Editing a minibinder against an LRRCT domain-containing protein

The target is an LRRCT domain-containing protein from Bilateria.

Target sequence: RPCLWSLSRVLYGNKISELPKGVFDGLYALQLLLLNANTITCVRADTFQDLQNLSLLSLYDNKIQSLSKGTVSSLRAIQTLHLAQNPFICDCHLRWLADYLRSNPIETSGARCASPARLANKRIGQVKSKKFRCSGGSSRDLRRHTRVCAYYPVLYG

Starting binder: NFKKLVKEALKEAEEATDLEDLDKASKKAKREVKKSDDEDAPDVAKFLKSIFRAFRVLLEKLQ

A model of the two together, with the target as the first chain:
Amino acid sequence: RPCLWSLSRVLYGNKISELPKGVFDGLYALQLLLLNANTITCVRADTFQDLQNLSLLSLYDNKIQSLSKGTVSSLRAIQTLHLAQNPFICDCHLRWLADYLRSNPIETSGARCASPARLANKRIGQVKSKKFRCSGGSSRDLRRHTRVCAYYPVLYG
Amino acid sequence: NFKKLVKEALKEAEEATDLEDLDKASKKAKREVKKSDDEDAPDVAKFLKSIFRAFRVLLEKLQ
Repeated sequence: RPCLWSLSRVLYGNKISELPKGVFDGLYALQLLLLNANTITCVRADTFQDLQNLSLLSLYDNKIQSLSKGTVSSLRAIQTLHLAQNPFICDCHLRWLADYLRSNPIETSGARCASPARLANKRIGQVKSKKFRCSGGSSRDLRRHTRVCAYYPVLYG
Repeated sequence: NFKKLVKEALKEAEEATDLEDLDKASKKAKREVKKSDDEDAPDVAKFLKSIFRAFRVLLEKLQ
């Protein structure tokens, strides 16, 4: 006898830029989560950890540049993961997503690379994994981009 | 662009109280996307289709 809000969270079209640690914890029955049309830049790896029954997650039309593999590892029931209209940087940190989309028939509604230029506008699931590269320079690599939250969730908790 | 169309379609899906209302909203959104010659129209159609399907599942569980 669940009510609609116990099975869904409809949060689209707001000015959400950050998802607080634990904001969706405990929502084990949730099946639909609409976060589209916000200004989200960072999704921590543990953000969706309790959402094992979630079948549709929409992150469509946000400002996400990367996602960690941890964001999907708990989504055991996922069928639709809307990722289109985000400025994805298709470097080595996002290679896992290309592999994931090739191995799983997940509807993303046209998720594409925004950069690097050589991959611009290509569909993430159709780009070969070897094309997802990071600069392996002889100098130290400093990771100060907005992507830090996606790889280091405890630093922003 | 499709932002206004998507917003209106989702509002109608959220407000639907039965499957007939939901189907009417879905068909309306589908027609509006078909009017566009934008390259992204097929992807937007898939986006809306998956959304309406999910709302249908939820309404069926609440009847």

None of these binders has been made or tested, so every structure and binding effect here is a prediction.

1. Should K11R/S50A be adopted, the target is predicted to be held far more weakly. In the starting binder, K11 on helix 1 makes a backbone hydrogen bond to target Y12, and S50 on helix 3 hydrogen bonds to target H82. Alanine lacks the hydroxyl for that bond, which may matter, but the mutant cannot be placed reliably enough to tell. Like any mutant that falls short, it is dropped.

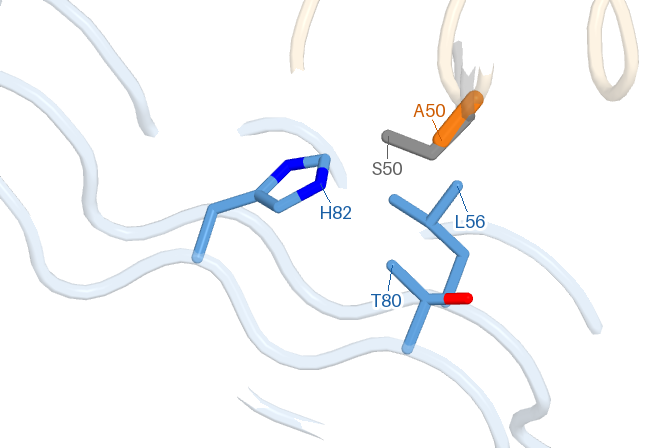
Binder edit S50A near target L56, T80 and H82, with the old side chain gray, the new one orange and target residues blue. Throughout, dashed lines are the polar contacts of just the one model drawn; a bond that most other predictions lack is treated as absent in the text.

2. The predicted effect of L10V/L62I on binding is detrimental. On helix 1, valine keeps the contact L10 has with target Y12. At the end of helix 3, however, L62 rests against target C3 and L4, while isoleucine only grazes L4. Binder A54 also loses target L56. Branching closer to the backbone may suit position 62 poorly.

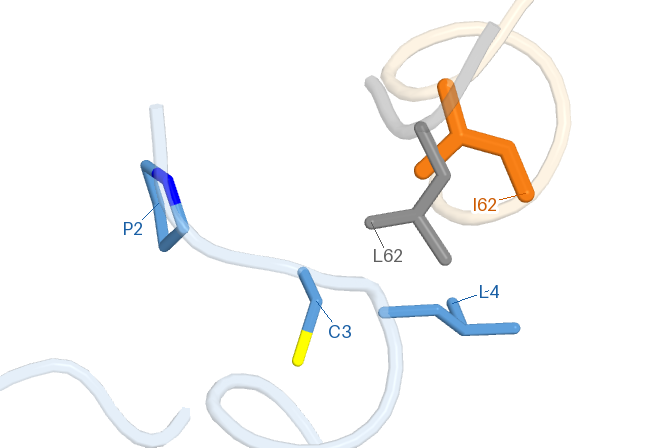
Binder edit L62I beside target P2, C3 and L4.

3. L10F/E14D is expected to make the binder bind much worse. The ring at position 10 reaches beyond target Y12 to L34 and N36, while the shorter acid at 14 gives up target V10 and a hydrogen bond to Y12 for a salt bridge with R1. Binder I51 and L58 lose target L34 and L7, respectively, suggesting that the new contacts come at the expense of helix 3.

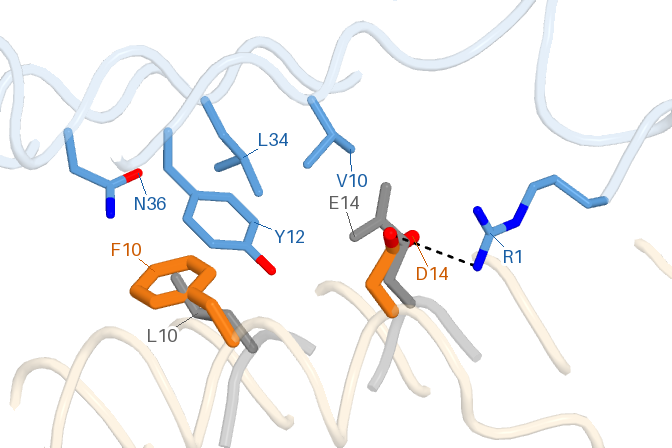
Binder edits L10F/E14D with target R1, V10, Y12, L34 and N36.

4. What D43T/L62Y does to modelled binding is weaken it sharply. D43, on helix 3, lies against target S109 and G110 and forms a salt bridge with R123. Threonine removes that charge, and tyrosine brings a bulky, polar-tipped ring to the spot beside target C3 and L4. Either could hurt, but the predicted complex is too uncertain to say.

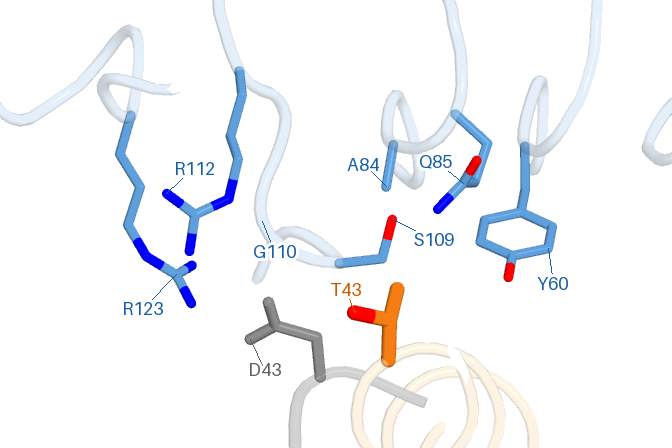
Binder edit D43T near target S109, G110, R112 and R123.

5. With F47A/V57D, the binder's predicted affinity falls steeply. F47, on helix 3, spans target Y60, H82 and S109, whereas alanine reaches only H82. Position 57 has no lasting contact with the target as either residue. The missing ring is the likelier cause, though the two edits are not tried separately.

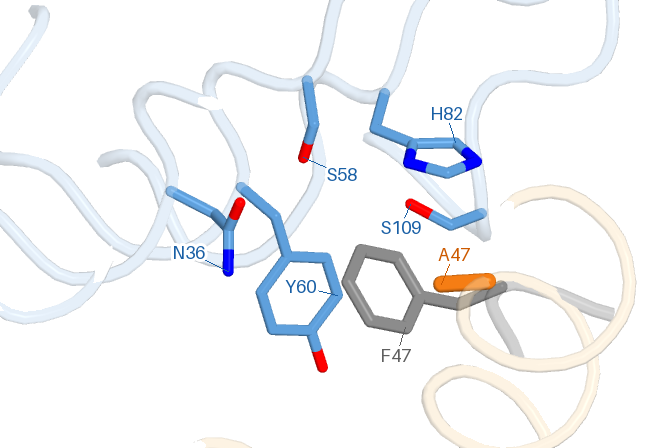
Binder edit F47A among target N36, S58, Y60, H82 and S109.

6. Benchmarked against the running best, K7S/F47Y ranks far lower for predicted binding. K7, on helix 1, only brushes target Y12, so there seems little to lose there. Tyrosine adds a hydroxyl to the ring lying against target Y60, H82 and S109, where it might lack room or a partner. With no dependable model of this complex, that remains a guess.

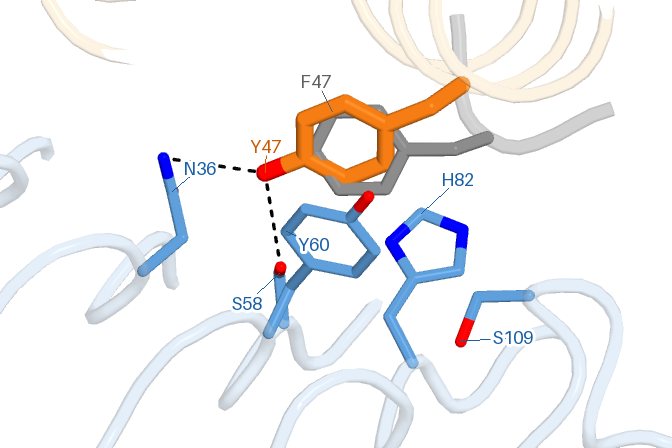
Binder edit F47Y among target N36, S58, Y60, H82 and S109.

7. If K46R/F47D is adopted, the expected hold on the target is far weaker. On helix 3, position 46 trades contact with target E107 for a hydrogen bond to the backbone of S109. Aspartate at 47 still meets target Y60 and H82 but loses S109. The binder settles differently, and its K11 and E14 lose their hydrogen bonds to target Y12. A small, charged group is probably a poor substitute for the ring.

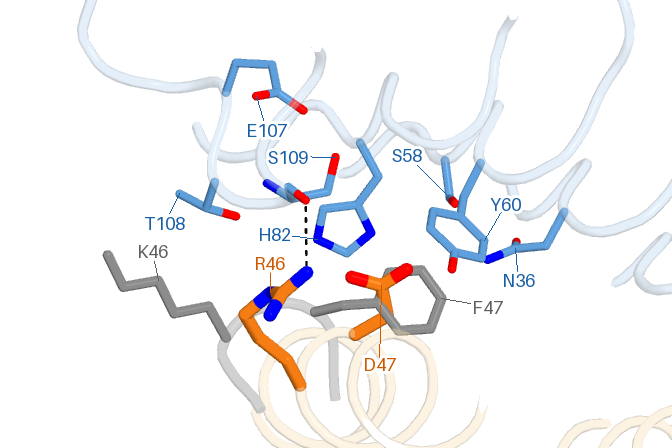
Binder edits K46R/F47D with target Y60, H82, E107 and S109.

8. The computed effect of K7D/K61Q on binding is favorable, and this mutant becomes the running best. Position 7 still only skims target Y12, and glutamine at 61, late in helix 3, keeps the hydrogen bond to target Q31. Binder Q63 gains a backbone hydrogen bond to target R1. Shedding positive charge might help against a target rich in arginine and lysine, but the contacts explain little.

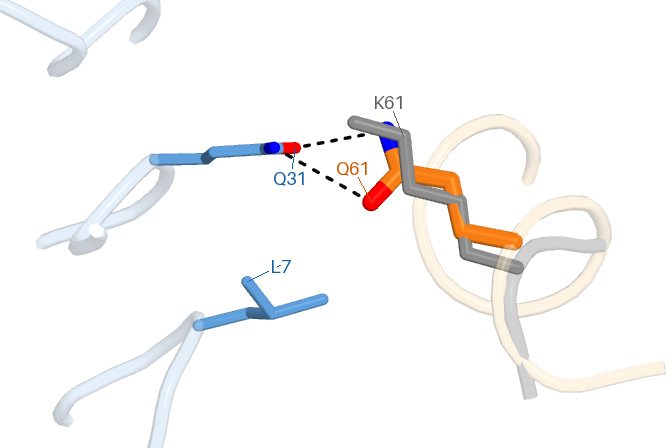
Binder edit K61Q beside target L7 and Q31.

9. V44Y/L62F makes the binder bind worse in the prediction. Position 44, on helix 3, hardly meets target Y60 before or after. Phenylalanine at 62 adds target P2 and L7 to C3 and L4, but binder positions 62 and 63 both lose their backbone hydrogen bonds to target R1. The larger side chain may displace the end of the helix.

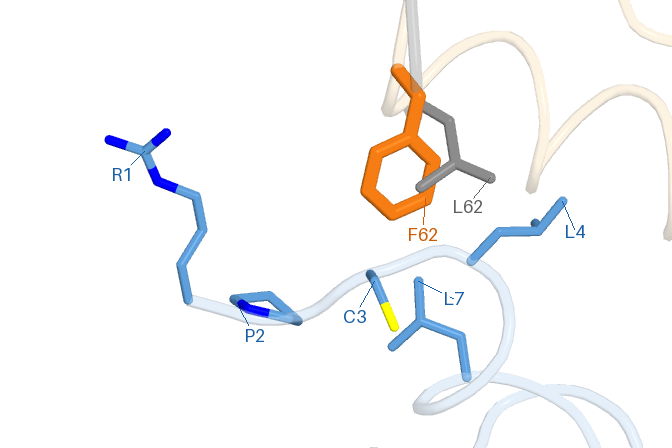
Binder edit L62F with target R1, P2, C3, L4 and L7.

10. What L10I/D40L is predicted to do to binding is weaken it greatly. Isoleucine at 10 touches target L34 as well as Y12, while position 40, on helix 3, stays at the fringe of target Q85. Binder K11 and E14 lose their hydrogen bonds to target Y12, and binder K3 its salt bridge to target D61. Binder D7 picks up Y12 instead, so helix 1 seems to sit differently.

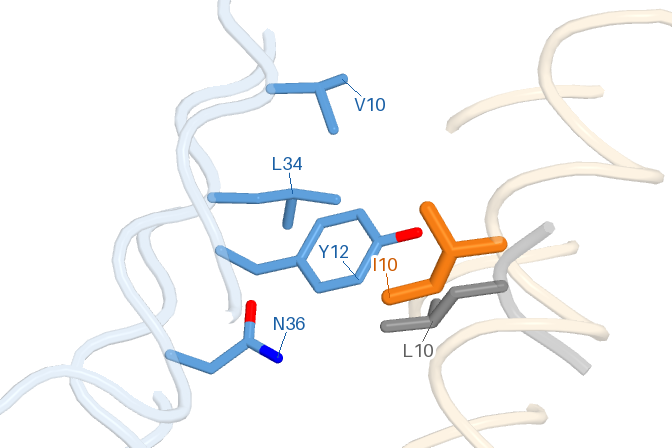
Binder edit L10I with target V10, Y12, L34 and N36.

11. When the binder carries K11R/D43Q, its computed affinity drops a long way. Arginine at 11 preserves the backbone hydrogen bond to target Y12. In the running best, D43 pairs with target R112 and R123, but neutral glutamine forms no salt bridge and scarcely reaches S109 and G110. This points to the lost charge, although K11R has also appeared in another weak mutant and cannot be cleared.

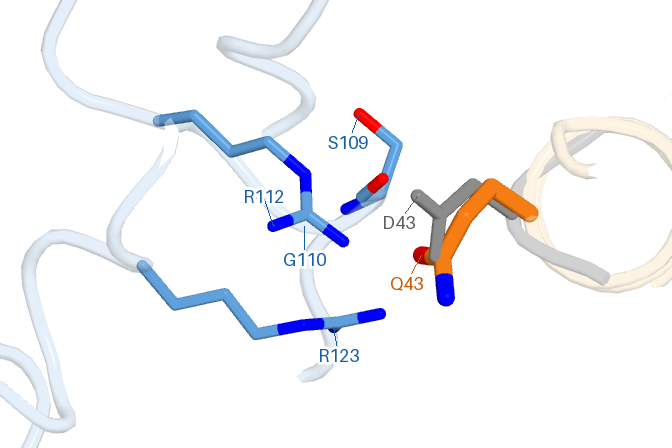
Binder edit D43Q near target S109, G110, R112 and R123.

12. Compared with the running best, A54Q/L58I ranks higher for predicted binding, and both helix 3 edits are carried forward. A54 touches only target L56, whereas glutamine also lies against L32 and hydrogen bonds to Q31 and S55. Isoleucine at 58 keeps target L7 and L32 while giving up L4 and Q31. Glutamine plausibly helps because its stem covers leucines while its amide finds polar partners.

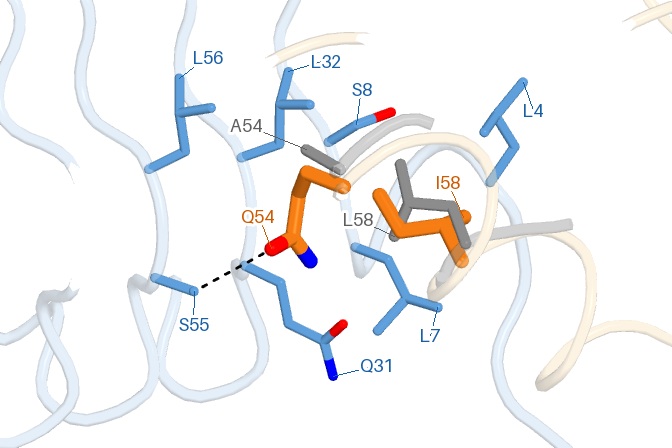
Binder edits A54Q/L58I with target L7, Q31, L32, S55 and L56.

13. Should S50R/F55Y be adopted, the modelled grip on the target is much looser. Arginine at 50 abandons the hydrogen bond to target H82 and bonds to T80 and the backbone of Q79. On the same helix, F55 covers target L32 and L34, but tyrosine keeps only L32. A long side chain may fit poorly beside H82, and a hydroxyl may be unwelcome against leucines.

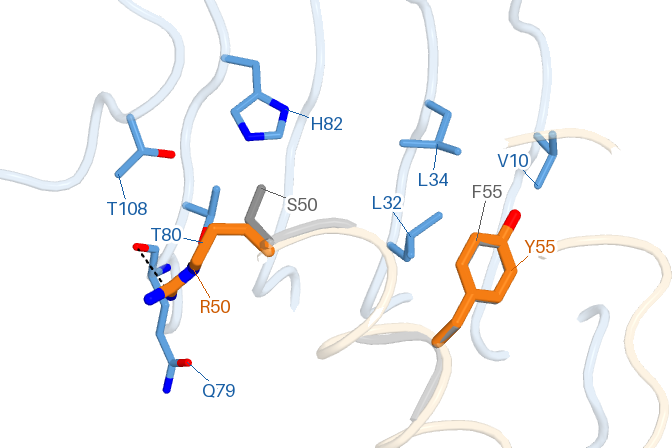
Binder edits S50R/F55Y with target L32, L34, Q79, T80 and H82.

14. The effect of E14N/F47M on predicted binding is unfavorable. Asparagine at 14 retains target V10 but loses the hydrogen bond to Y12. Methionine at 47 holds target Y60, H82 and S109, missing N36, which F47 now reaches. The loss is milder than in earlier mutants at 47, perhaps because a large nonpolar side chain partly stands in for the ring.

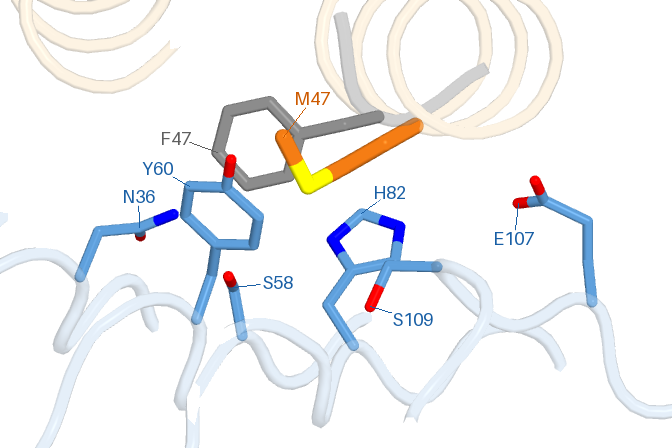
Binder edit F47M among target N36, Y60, H82 and S109.

15. D43Y/F47Y is predicted to make the binder bind far worse. Tyrosine at 43 lies against target S109, G110 and R123 but cannot form the salt bridge. Tyrosine at 47 keeps target Y60 and H82 and loses N36 and S109. Both edits echo earlier losses, suggesting that bulk cannot replace charge at 43 and that the ring at 47 is best left unadorned.

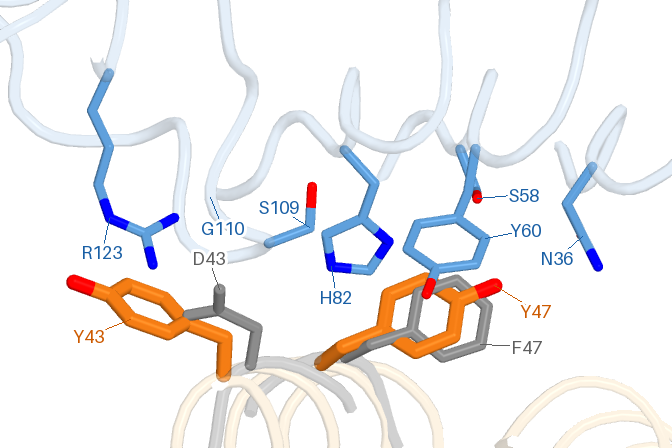
Binder edits D43Y/F47Y with target N36, Y60, H82, S109 and R123.

16. What Q54D/F55Y does to expected binding is weaken it. Aspartate at 54 keeps target L56 and the hydrogen bond to S55 but loses Q31 and L32, probably because it is shorter. Tyrosine at 55 again loses target L34. Both edits leave the target's leucines less well covered.

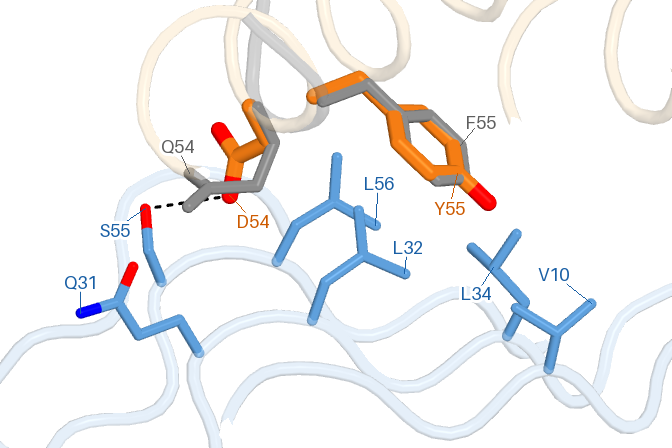
Binder edits Q54D/F55Y with target Q31, L32, L34, S55 and L56.

17. With V6I/K46R, the binder's predicted affinity rises, giving a new running best. On helix 1, V6 makes no consistent contact, while the larger isoleucine reaches target Y60. Arginine at 46 adds a salt bridge to the contact with target E107, despite lying near the like-charged R123. Binder F47 gains a backbone hydrogen bond to target S109, though binder Q54 loses its bond to target Q31. Either edit may contribute, and the earlier loss with K46R/F47D now looks more like the work of F47D.

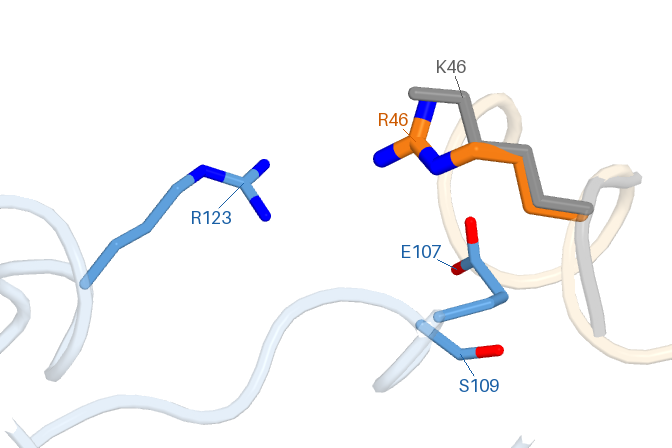
Binder edit K46R near target E107, S109 and R123.

18. Set against the running best, F47N/F55M ranks far lower for computed binding. Asparagine at 47 keeps only target H82, losing N36, Y60 and S109. Methionine at 55 holds target L32 but trades L34 for L4. The binder moves on the target, its I6 leaving Y60 and its K11 and E14 losing their hydrogen bonds to Y12. The two rings probably help hold it in place.

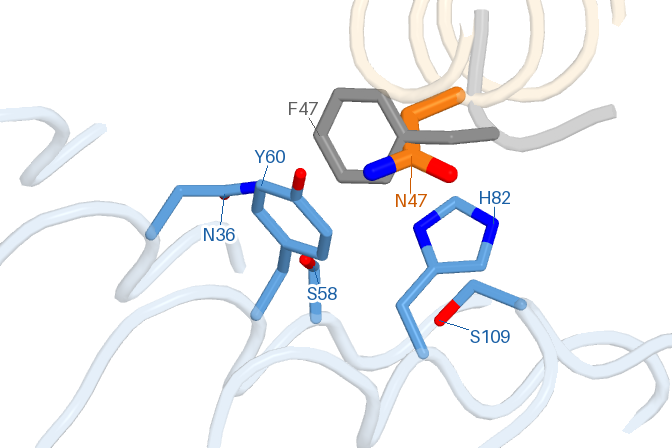
Binder edit F47N among target N36, S58, Y60, H82 and S109.

The best design overall is mutant 17, which carries V6I/K7D/K46R/A54Q/L58I/K61Q. It is predicted to bind far better than the starting binder, and its interface is modelled with confidence.

Final binder: NFKKLIDEALKEAEEATDLEDLDKASKKAKREVKKSDDEDAPDVARFLKSIFRQFRVILEQLQ

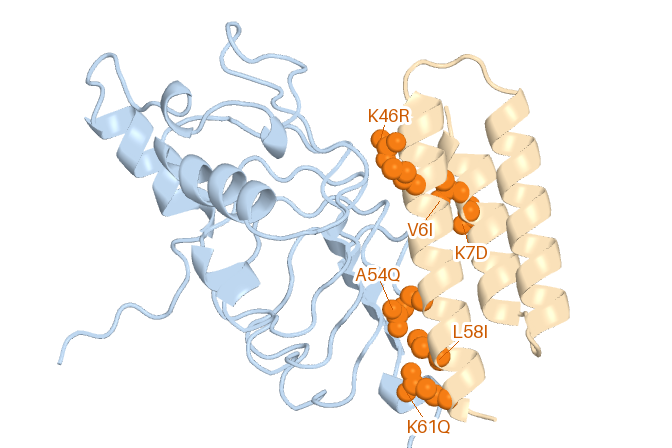
The whole final complex, with the target pale blue, the binder pale orange and side chains that differ from the start as orange spheres.

Since every edit comes paired with another, these lessons are inferences. The predictions favor a nonpolar stripe along binder helix 3: F47 against target N36, Y60, H82 and S109, I51 and F55 over the leucines around target L34, I58 against target L7 and L32, and L62 against target C3 and L4. Beside that stripe they favor matched polar groups: an acid at 43 for target R123, arginine at 46 for E107, a small hydrogen-bonding side chain at 50 for H82, and glutamines at 54 and 61 for S55 and Q31. On helix 1, they favor I6 against target Y60, with L10, K11 and E14 gathered around target Y12.

The predictions disfavor removing the charge at binder position 43, replacing either F47 or F55, even with tyrosine, and swapping the leucines at 10 and 62 for aromatic or beta-branched residues. Extra contacts alone are a poor guide, because mutants that gain some while losing the established hydrogen bonds and salt bridges tend to be predicted to bind worse.